# Side-chain swaps in a minibinder against restriction endonuclease subunit S

The target is restriction endonuclease subunit S from Pseudomonadota, or possibly one domain of it, with the sequence: MEVKPGYKQTEVGVIPEEWEVSSVGREYEIKLGKMLDAEKNAGVPKPYLGNRAVQWDRIDINDLPTVPMSRSDLDRFRLQKGDLLVCEGGEVGRATIWEAPLEECYYQKALHRLRPLHGFNSQLMAAFLRRWSDCGLLANYVTQTSIAHLPREKFMEVPMPVPPPPEQRAIATALSAASGCRKLH

The starting binder is a helical miniprotein of 63 residues: PTTEEIAKQAIKDFLKDGSGEKTIRELASNFSKKEKEYYAQIIVDSNLSQHKKDDLILTVYMA

Predicted starting complex, target first:
Amino acid sequence: MEVKPGYKQTEVGVIPEEWEVSSVGREYEIKLGKMLDAEKNAGVPKPYLGNRAVQWDRIDINDLPTVPMSRSDLDRFRLQKGDLLVCEGGEVGRATIWEAPLEECYYQKALHRLRPLHGFNSQLMAAFLRRWSDCGLLANYVTQTSIAHLPREKFMEVPMPVPPPPEQRAIATALSAASGCRKLH
Amino acid sequence: PTTEEIAKQAIKDFLKDGSGEKTIRELASNFSKKEKEYYAQIIVDSNLSQHKKDDLILTVYMA
């Protein structure tokens, strides 16, 4: 196998020598949301996201449903600005960043919430998820029951390349510029 | 033609009609930091969909 100077062959493909290979579980804390059970839900009604609200590059917050949230639920499932939300089922891997358009919002079990453990850039991670979805890579980690879903334990195993932080920022800046965030003036 | 000229043409071909992606992937493993930034800006300024821009930008940086 021939690899050009400055690059290395890895389980995630040919990447620059200064990049590292890690896994989603090593780079991110992954937590599933609240399991909804109409007979067991108790507490104060709160807005929550399901998988349909989470689209590539946006979150639809119009007419969000509510579910009773106990004190424990409020502590466990509150979204924070910067959280990366990833569909566990439906379109597996569909993801975007929660930018906190609401002061208080929660999420249900159909979503993984990812928070960086070591500062990995979540805009870059969302782009990785889009690529992995497009190329069918996530299918190797999906469990097929009545519908396809990506269990947390399998999601943690997904290998990923890790650029040095300055390059993560450079890539994320280019992705941001491409998203139609135009400078006026 | 130089490698730079080949890469520029492959990017132009892809922006025009989607051809040349294999050539871009083959050359991307050899892009300098300056080349990566330059080609990413061309992609940003193109008329590609957001999805295609994002994927091609990743290709430029990581093949």
């Amino acid at each position: 196998m021939e690899v050009k100077p400055g690059y290395k062959q890895t389980e995630v493909g040919v990447i620059p020598e200064e990049w590292e290979v890690s896994s989603v579980g090593r780079e991110y804390e992954i937590k599933l949301g609240k399991m909804l059970d109409a007979e067991k839900n108790a507490g104060v009604p709160k807005p929550y996201l399901g998988n349909r609200a989470v689209q590539w590059d946006r979150i639809d917050i119009n007419d969000l449903p509510t579910v009773p949230m106990s004190r424990s639920d409020l502590d466990r499932f509150r979204l924070q600005k910067g959280d990366l939300l990833v569909c566990e089922g439906g379109e597996v891997g569909r993801a975007t960043i929660w930018e906190a358009p609401l002061e208080e919002c929660y999420y249900q079990k159909a979503l993984h919430r990812l928070r960086p453990l070591h500062g990995f850039n979540s805009q870059l991670m969302a782009a990785f998820l889009r690529r992995w979805s497009d190329c069918g890579l996530l299918a190797n980690y999906v469990t097929q029951t009545s519908i396809a879903h990506l269990p947390r334990e399998k999601f943690m195993e997904v290998p990923m390349p890790v650029p040095p932080p300055p390059e993560q920022r450079a890539i994320a800046t280019a992705l941001s510029a491409a998203s139609g965030c135009r400078k006026l003036h | 033609p130089t490698t730079e000229e080949i890469a520029k043409q492959a990017i132009k071909d892809f922006l025009k009609d989607g051809s040349g992606e294999k050539t871009i992937r083959e050359l991307a493993s050899n892009f300098s930091k300056k080349e990566k930034e330059y080609y990413a800006q061309i992609i940003v300024d193109s008329n590609l969909s957001q999805h295609k821009k994002d994927d091609l930008i990743l290709t430029v940086y990581m093949a």

The site is largely helical. Target residues A127, F128, I171, A174, L175, A177 and A178 form a nonpolar surface, bordered by the charged D57, R130, R131, D134 and E167. The target's N-terminal region adds K4, Y7 and W19. In the starting design, binder helix 4 lays I57, L58, Y61 and M62 along the nonpolar surface, while its H51, D55 and T59 make polar contacts with the border. Binder helix 3 contributes K36 and V44, and helix 2 reaches target K4 and Y7.

All structures here are predicted, and every binding outcome is computed from them rather than measured. Each candidate carries one or more swaps made on the parent sequence, meaning the best design up to that point.

1. N30W on the binder: predicted binding is down against the parent sequence. N30, in helix 2, rests against target K4, and the tryptophan does the same without finding another partner. The much larger ring therefore adds no new interaction, although the contacts do not show why it does worse. The swap is dropped.

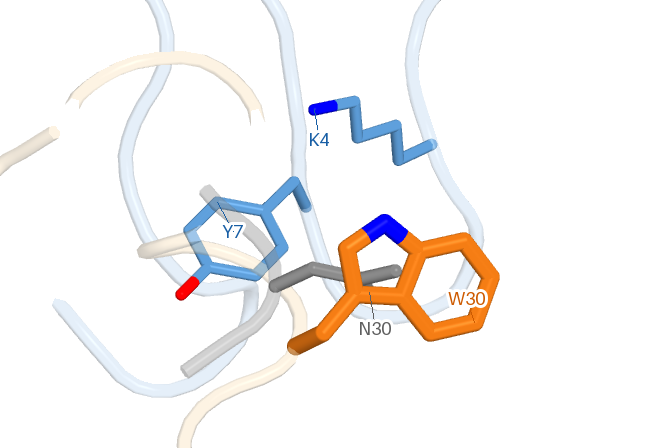
N30W beside target K4 and Y7, with the old side chain in gray, the new one in orange and the target's residues in blue. Only one of the repeated predictions is pictured each time, with dashes for its possible hydrogen bonds; the description keeps to bonds found in a majority of the models.

2. Predicted binding after S29V is about the same. Binder S29 lies against target Y7 and forms a backbone hydrogen bond with it. Valine keeps that bond, which needs no serine hydroxyl, and moves its packing to target K4. Elsewhere, binder Q50 gives up its hydrogen bond to the backbone of target S179 and instead touches and hydrogen-bonds to target D57. These exchanges appear to balance, and the parent sequence stands.

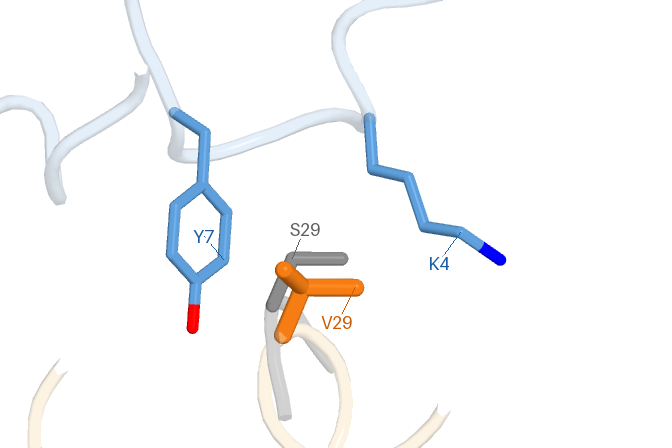
S29V, shown with target K4 and Y7.

3. Set against the parent sequence, the I57T variant is predicted to bind far more weakly. I57, in binder helix 4, sits on target A174 and L175; with threonine there, the binder cannot be placed reliably on the target. Threonine retains the branched shape but is smaller and carries a hydroxyl, so it probably covers this nonpolar patch poorly and leaves a polar group without a partner. Isoleucine stays.

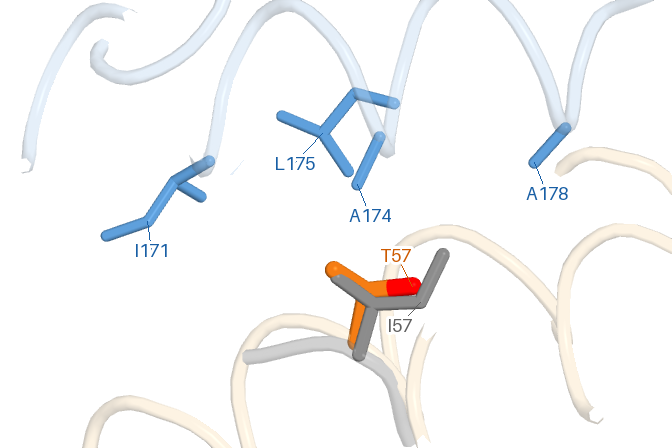
I57T among target I171, A174, L175 and A178.

4. The modelled complex with the P1M+Q50Y+V60I variant holds far less tightly than that with the parent sequence. Of these binder positions, only Q50 starts with steady target contacts, lying against A178 and S179 and hydrogen-bonding to the backbone of the latter. P1 is at the chain's tip and V60 is in helix 4. The variant yields no trustworthy pose, and the loss cannot be assigned to any one swap. The combination is discarded.

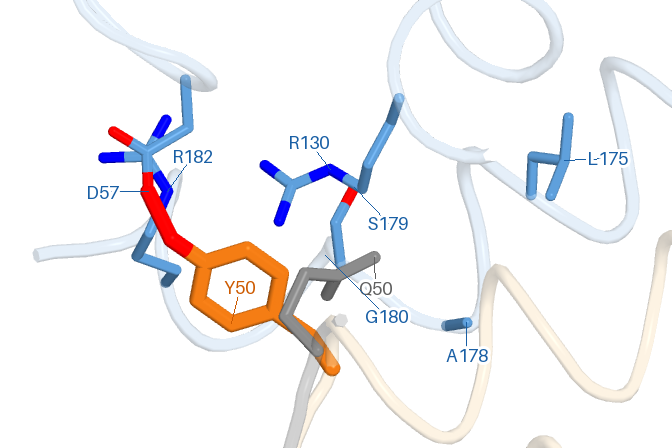
The Q50Y swap, with nearby target residues including D57, R130, A178 and S179.

5. The predicted consequence of R25Y is weakened binding. R25, in binder helix 2, lies near target R131, so removing its positive charge might seem helpful. The tyrosine, however, makes no lasting contact with the target, and the contacts leave the decline unexplained. Arginine may serve the binder's own fold or charge balance, and it is retained.

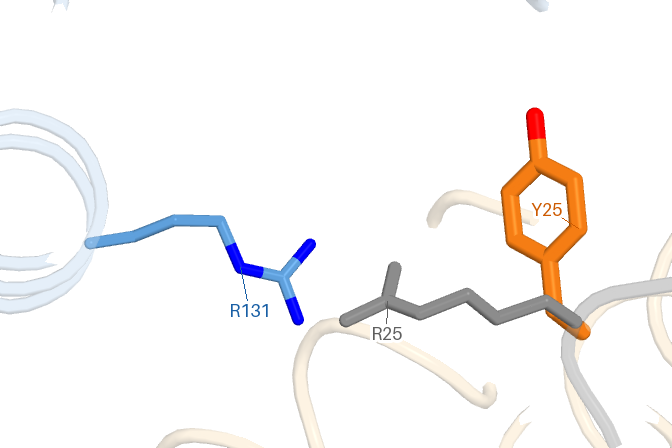
R25Y, shown with target R131.

6. I57H on the binder: computed binding is far down against the parent sequence. Where isoleucine fits against target A174 and L175, the histidine variant has no dependable bound arrangement. A flat, polar ring thus fails much as the small, polar threonine does, which suggests that this patch needs an aliphatic side chain of about isoleucine's shape. I57 is kept.

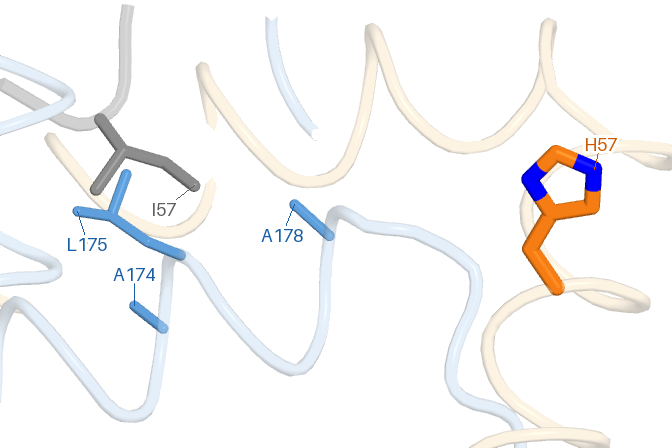
I57H laid onto the parent sequence's pose, with target A174, L175 and A178.

7. Binding after L58E is expected to be far weaker. L58, in binder helix 4, nestles against target A127, F128 and R131. Glutamate could in principle pair with that arginine, but the variant settles into no convincing pose. The likely cost is the loss of leucine's hydrophobic packing, together with stripping water from a carboxylate beside alanine and phenylalanine. The parent sequence is unchanged.

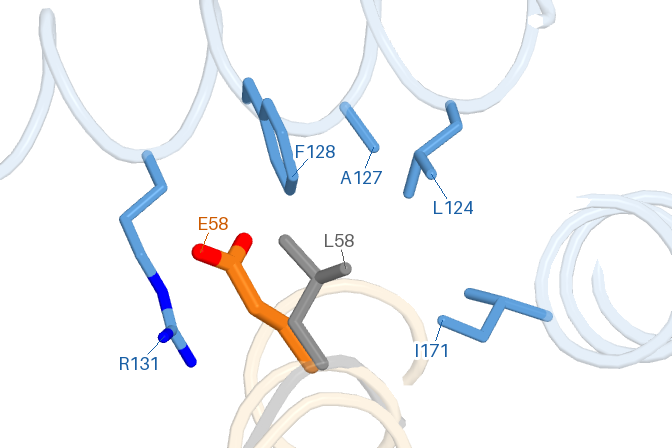
L58E laid onto the parent sequence's pose, with target L124, A127, F128, R131 and I171.

8. Compared with the parent sequence, the R25Y+Q50W+M62Q variant is predicted to bind more weakly. Binder Y25 again has no steady partner. Binder W50 spreads over target W56, D57, R130 and S179, but lacks glutamine's contact with A178 and its hydrogen bond to S179. At binder position 62, methionine lies against target W19 and F128, whereas glutamine touches I15 and W19 and hydrogen-bonds to R131. Binder A63 gains a backbone hydrogen bond to target Y7, and binder D54 is no longer close to target D57. Meanwhile, the salt bridge from binder K36 to target E167 and the hydrogen bond from binder H51 to target D134 disappear. R25Y is unfavorable alone and may contribute, but the other swaps are not isolated. None is carried forward.

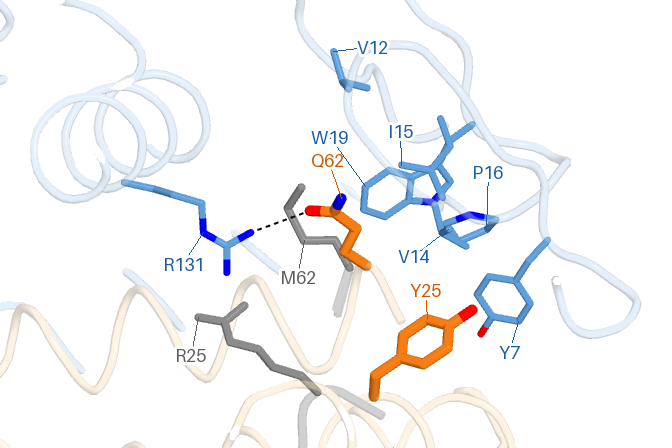
M62Q and R25Y, with target residues including Y7, I15, W19 and R131.

9. The complex between the target and the S29A+Q50Y+M62R variant is modelled as far less tight than that of the parent sequence. Beforehand, binder S29 meets target Y7, binder Q50 meets target A178 and S179, and binder M62 meets target W19 and F128. Afterwards, the placement is too uncertain for contacts to be read. A charge in place of methionine could disturb the nonpolar packing, but any of the swaps may share responsibility. The candidate is set aside.

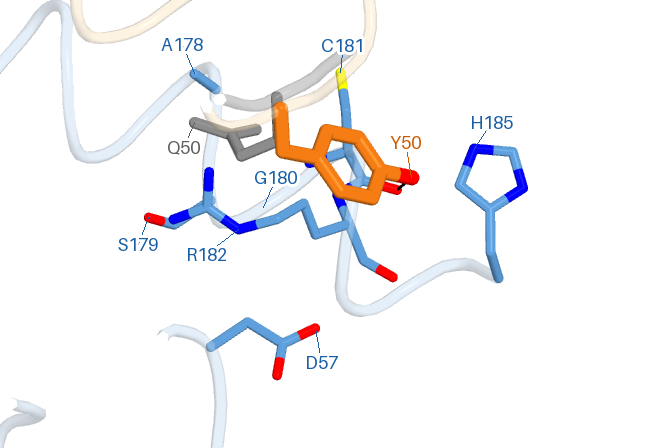
The Q50Y swap, with target residues including D57, A178, S179 and R182.

10. The computed consequence of S29R is weakened binding. The arginine preserves serine's packing and backbone hydrogen bond with target Y7, but also lies against target K4, bringing positive charges together. Binder N30 loses its own contact with that lysine. Since neutral valine is tolerated here, repulsion is a plausible cause, perhaps compounded by arginine's length. Serine remains.

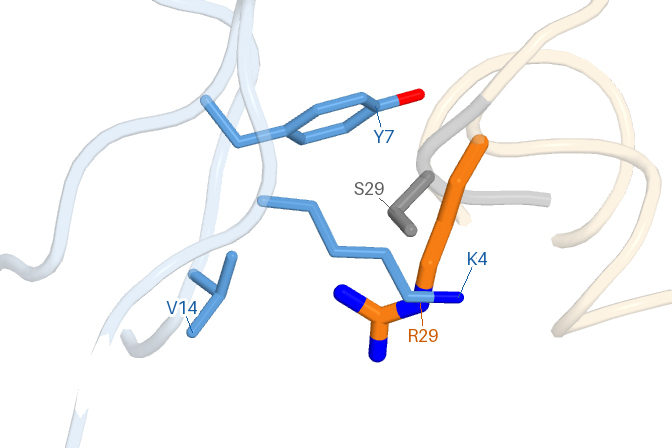
S29R beside target K4, Y7 and V14.

11. Q50V on the binder: predicted binding is roughly flat against the parent sequence. Valine still touches target S179, but loses the hydrogen bond to its backbone and the contact with target A178. Those glutamine interactions seem dispensable, making this part of helix 4 more permissive than binder position 57. With no clear gain, the swap is not adopted.

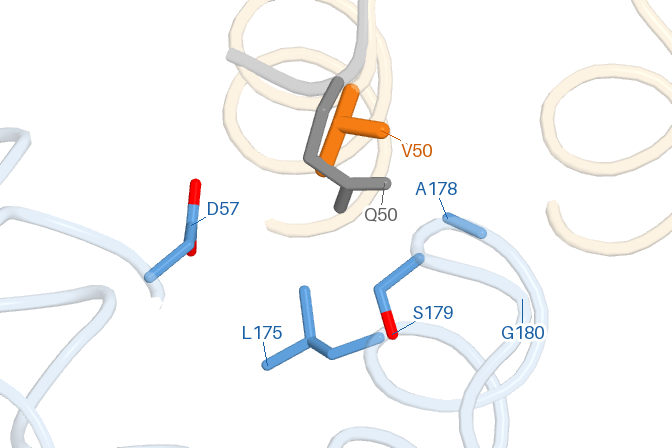
Q50V, shown with target D57, L175, A178, S179 and G180.

12. Modelled binding after R25Y+V44T+T59Y is far weaker. In the parent sequence, V44 in helix 3 covers target A177 and A178, while T59 in helix 4 hydrogen-bonds to target R131, which binder R25 also approaches. No reliable pose emerges for the variant. A hydroxyl facing the alanines and a bulky ring replacing T59 could each add to the penalty seen with R25Y, but their effects cannot be separated. The parent sequence stays.

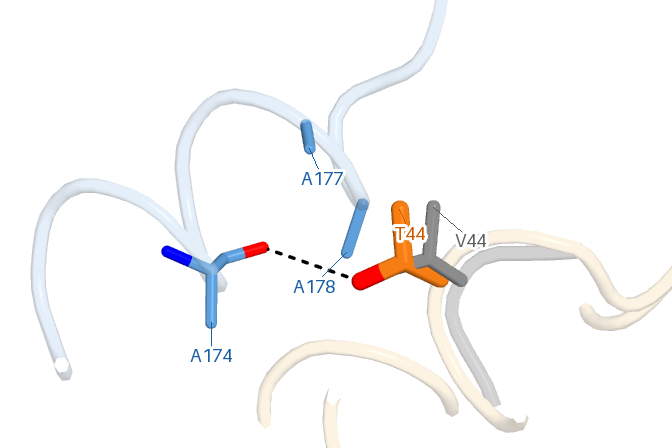
The V44T swap beside target A174, A177 and A178.

13. Relative to the parent sequence, the K34E+Q50Y+D54E variant is predicted to bind more tightly. Binder position 34, in helix 3, has no steady target contact with either charge. Binder Y50 stays against target A178 and S179, loses glutamine's hydrogen bond, and extends to target D57. Binder E54, one methylene longer than aspartate, keeps its contact with target L175, adds packing against A127 and R130, and forms a salt bridge with R130. It remains near the like charge of target D57, and binder H51 loses its hydrogen bond to target R130. Glutamate's extra reach is an attractive explanation, though no swap is tested alone. Q50Y also appears in candidates 4 and 9, showing that a failed combination need not rule out its members. This candidate becomes the parent sequence.

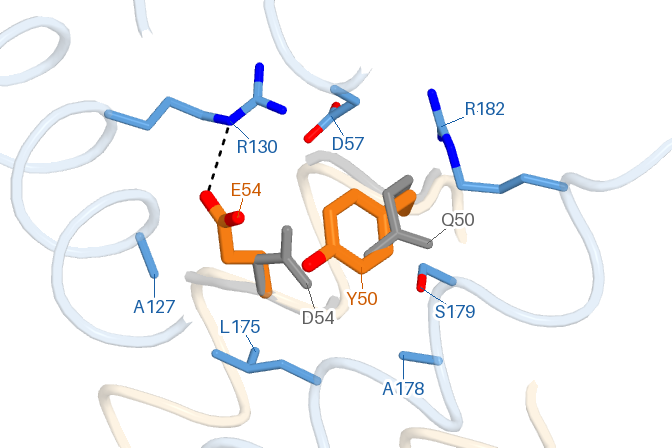
Q50Y and D54E, with target residues including D57, A127, R130, L175, A178 and S179.

14. The complex with the D55H variant is computed to hold more tightly than that with the new parent sequence. D55, in binder helix 4, forms both a salt bridge and a backbone hydrogen bond with target R131; histidine keeps only the latter. In helix 2, binder S29 now touches and hydrogen-bonds to target K4, while binder N30 lets go of it. A salt bridge can be worth little once the cost of displacing water is paid, and the adjustment in helix 2 may help, but the contacts do not settle the cause. D55H is carried forward.

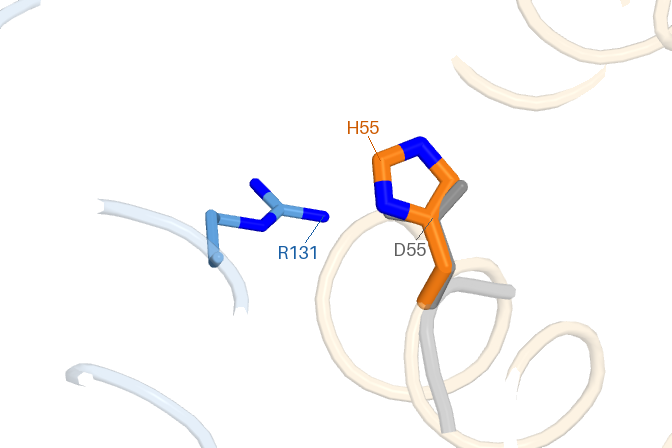
D55H, shown with target R131.

15. The expected consequence of T23I is weakened binding. Neither threonine nor isoleucine at this position in binder helix 2 steadily engages the target, so the interface offers no explanation. An indirect effect on the binder's fold is possible. The parent sequence keeps T23.

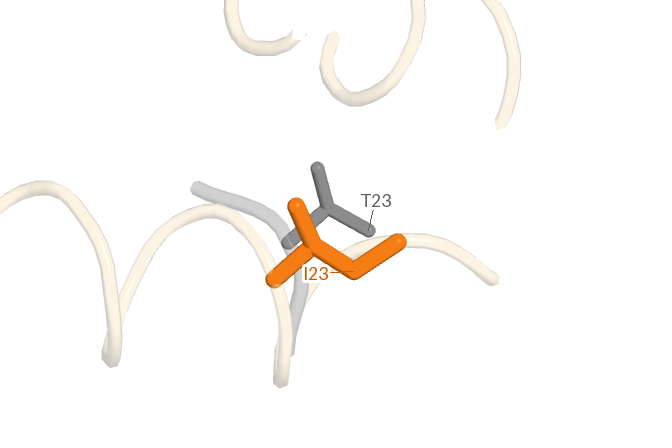
T23I, with no target residue close enough to be drawn.

16. F14Y on the binder: predicted binding is up against the parent sequence. Position 14 lies in binder helix 1 and has no steady target contact before or after gaining the hydroxyl. The only contact change is that binder H55 loses its backbone hydrogen bond to target R131, which does not account for an improvement. Tyrosine may alter how the binder's helices sit together. The swap is kept.

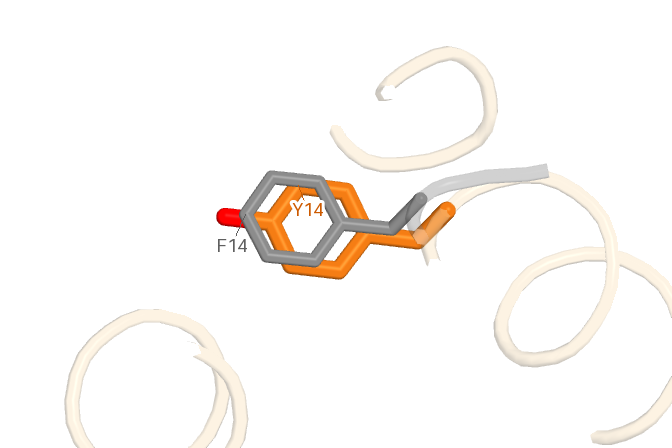
F14Y, with no target residue near enough to appear.

The best design overall is candidate 16, which carries F14Y+K34E+Q50Y+D54E+D55H. Its interface is modelled with confidence, and it is predicted to bind far better than the starting design. Its sequence is: PTTEEIAKQAIKDYLKDGSGEKTIRELASNFSKEEKEYYAQIIVDSNLSYHKKEHLILTVYMA

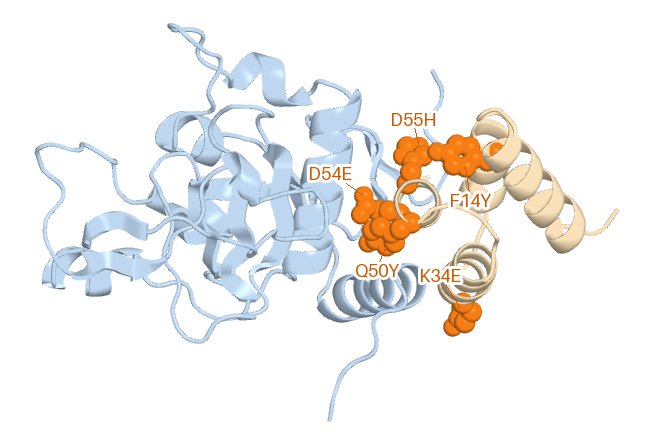
The whole final complex, with the target in pale blue, the binder in pale orange and the side chains that differ from the start as orange spheres.

Against this target, the predictions favor a hydrophobic face on binder helix 4. The clearest cases are binder I57, on target A174 and L175, and binder L58, on target A127, F128 and R131. Around them in the final model, binder V44 covers target A174, A177 and A178, binder Y61 meets target W19, E167 and I171, and binder M62 meets target W19. Nonpolar or aromatic side chains look appropriate at these surrounding positions, although none is tested alone.

At the border, the favored design has a glutamate at binder position 54 that reaches target R130, a tyrosine at the more tolerant position 50, and H51 hydrogen-bonded to target D134. Binder K33 pairs with target E18, and binder K36 hydrogen-bonds to target Y7. Single swaps on the binder favor histidine over aspartate at 55, a small neutral residue at 29, and tyrosine at 14, away from the interface.

The predictions disfavor polar or charged replacements at binder positions 57 and 58, arginine or tryptophan at the binder positions tested beside target K4, and the swaps R25Y and T23I. They also caution against judging by charge alone, since near target R131 removing a like charge weakens predicted binding while removing a salt bridge strengthens it.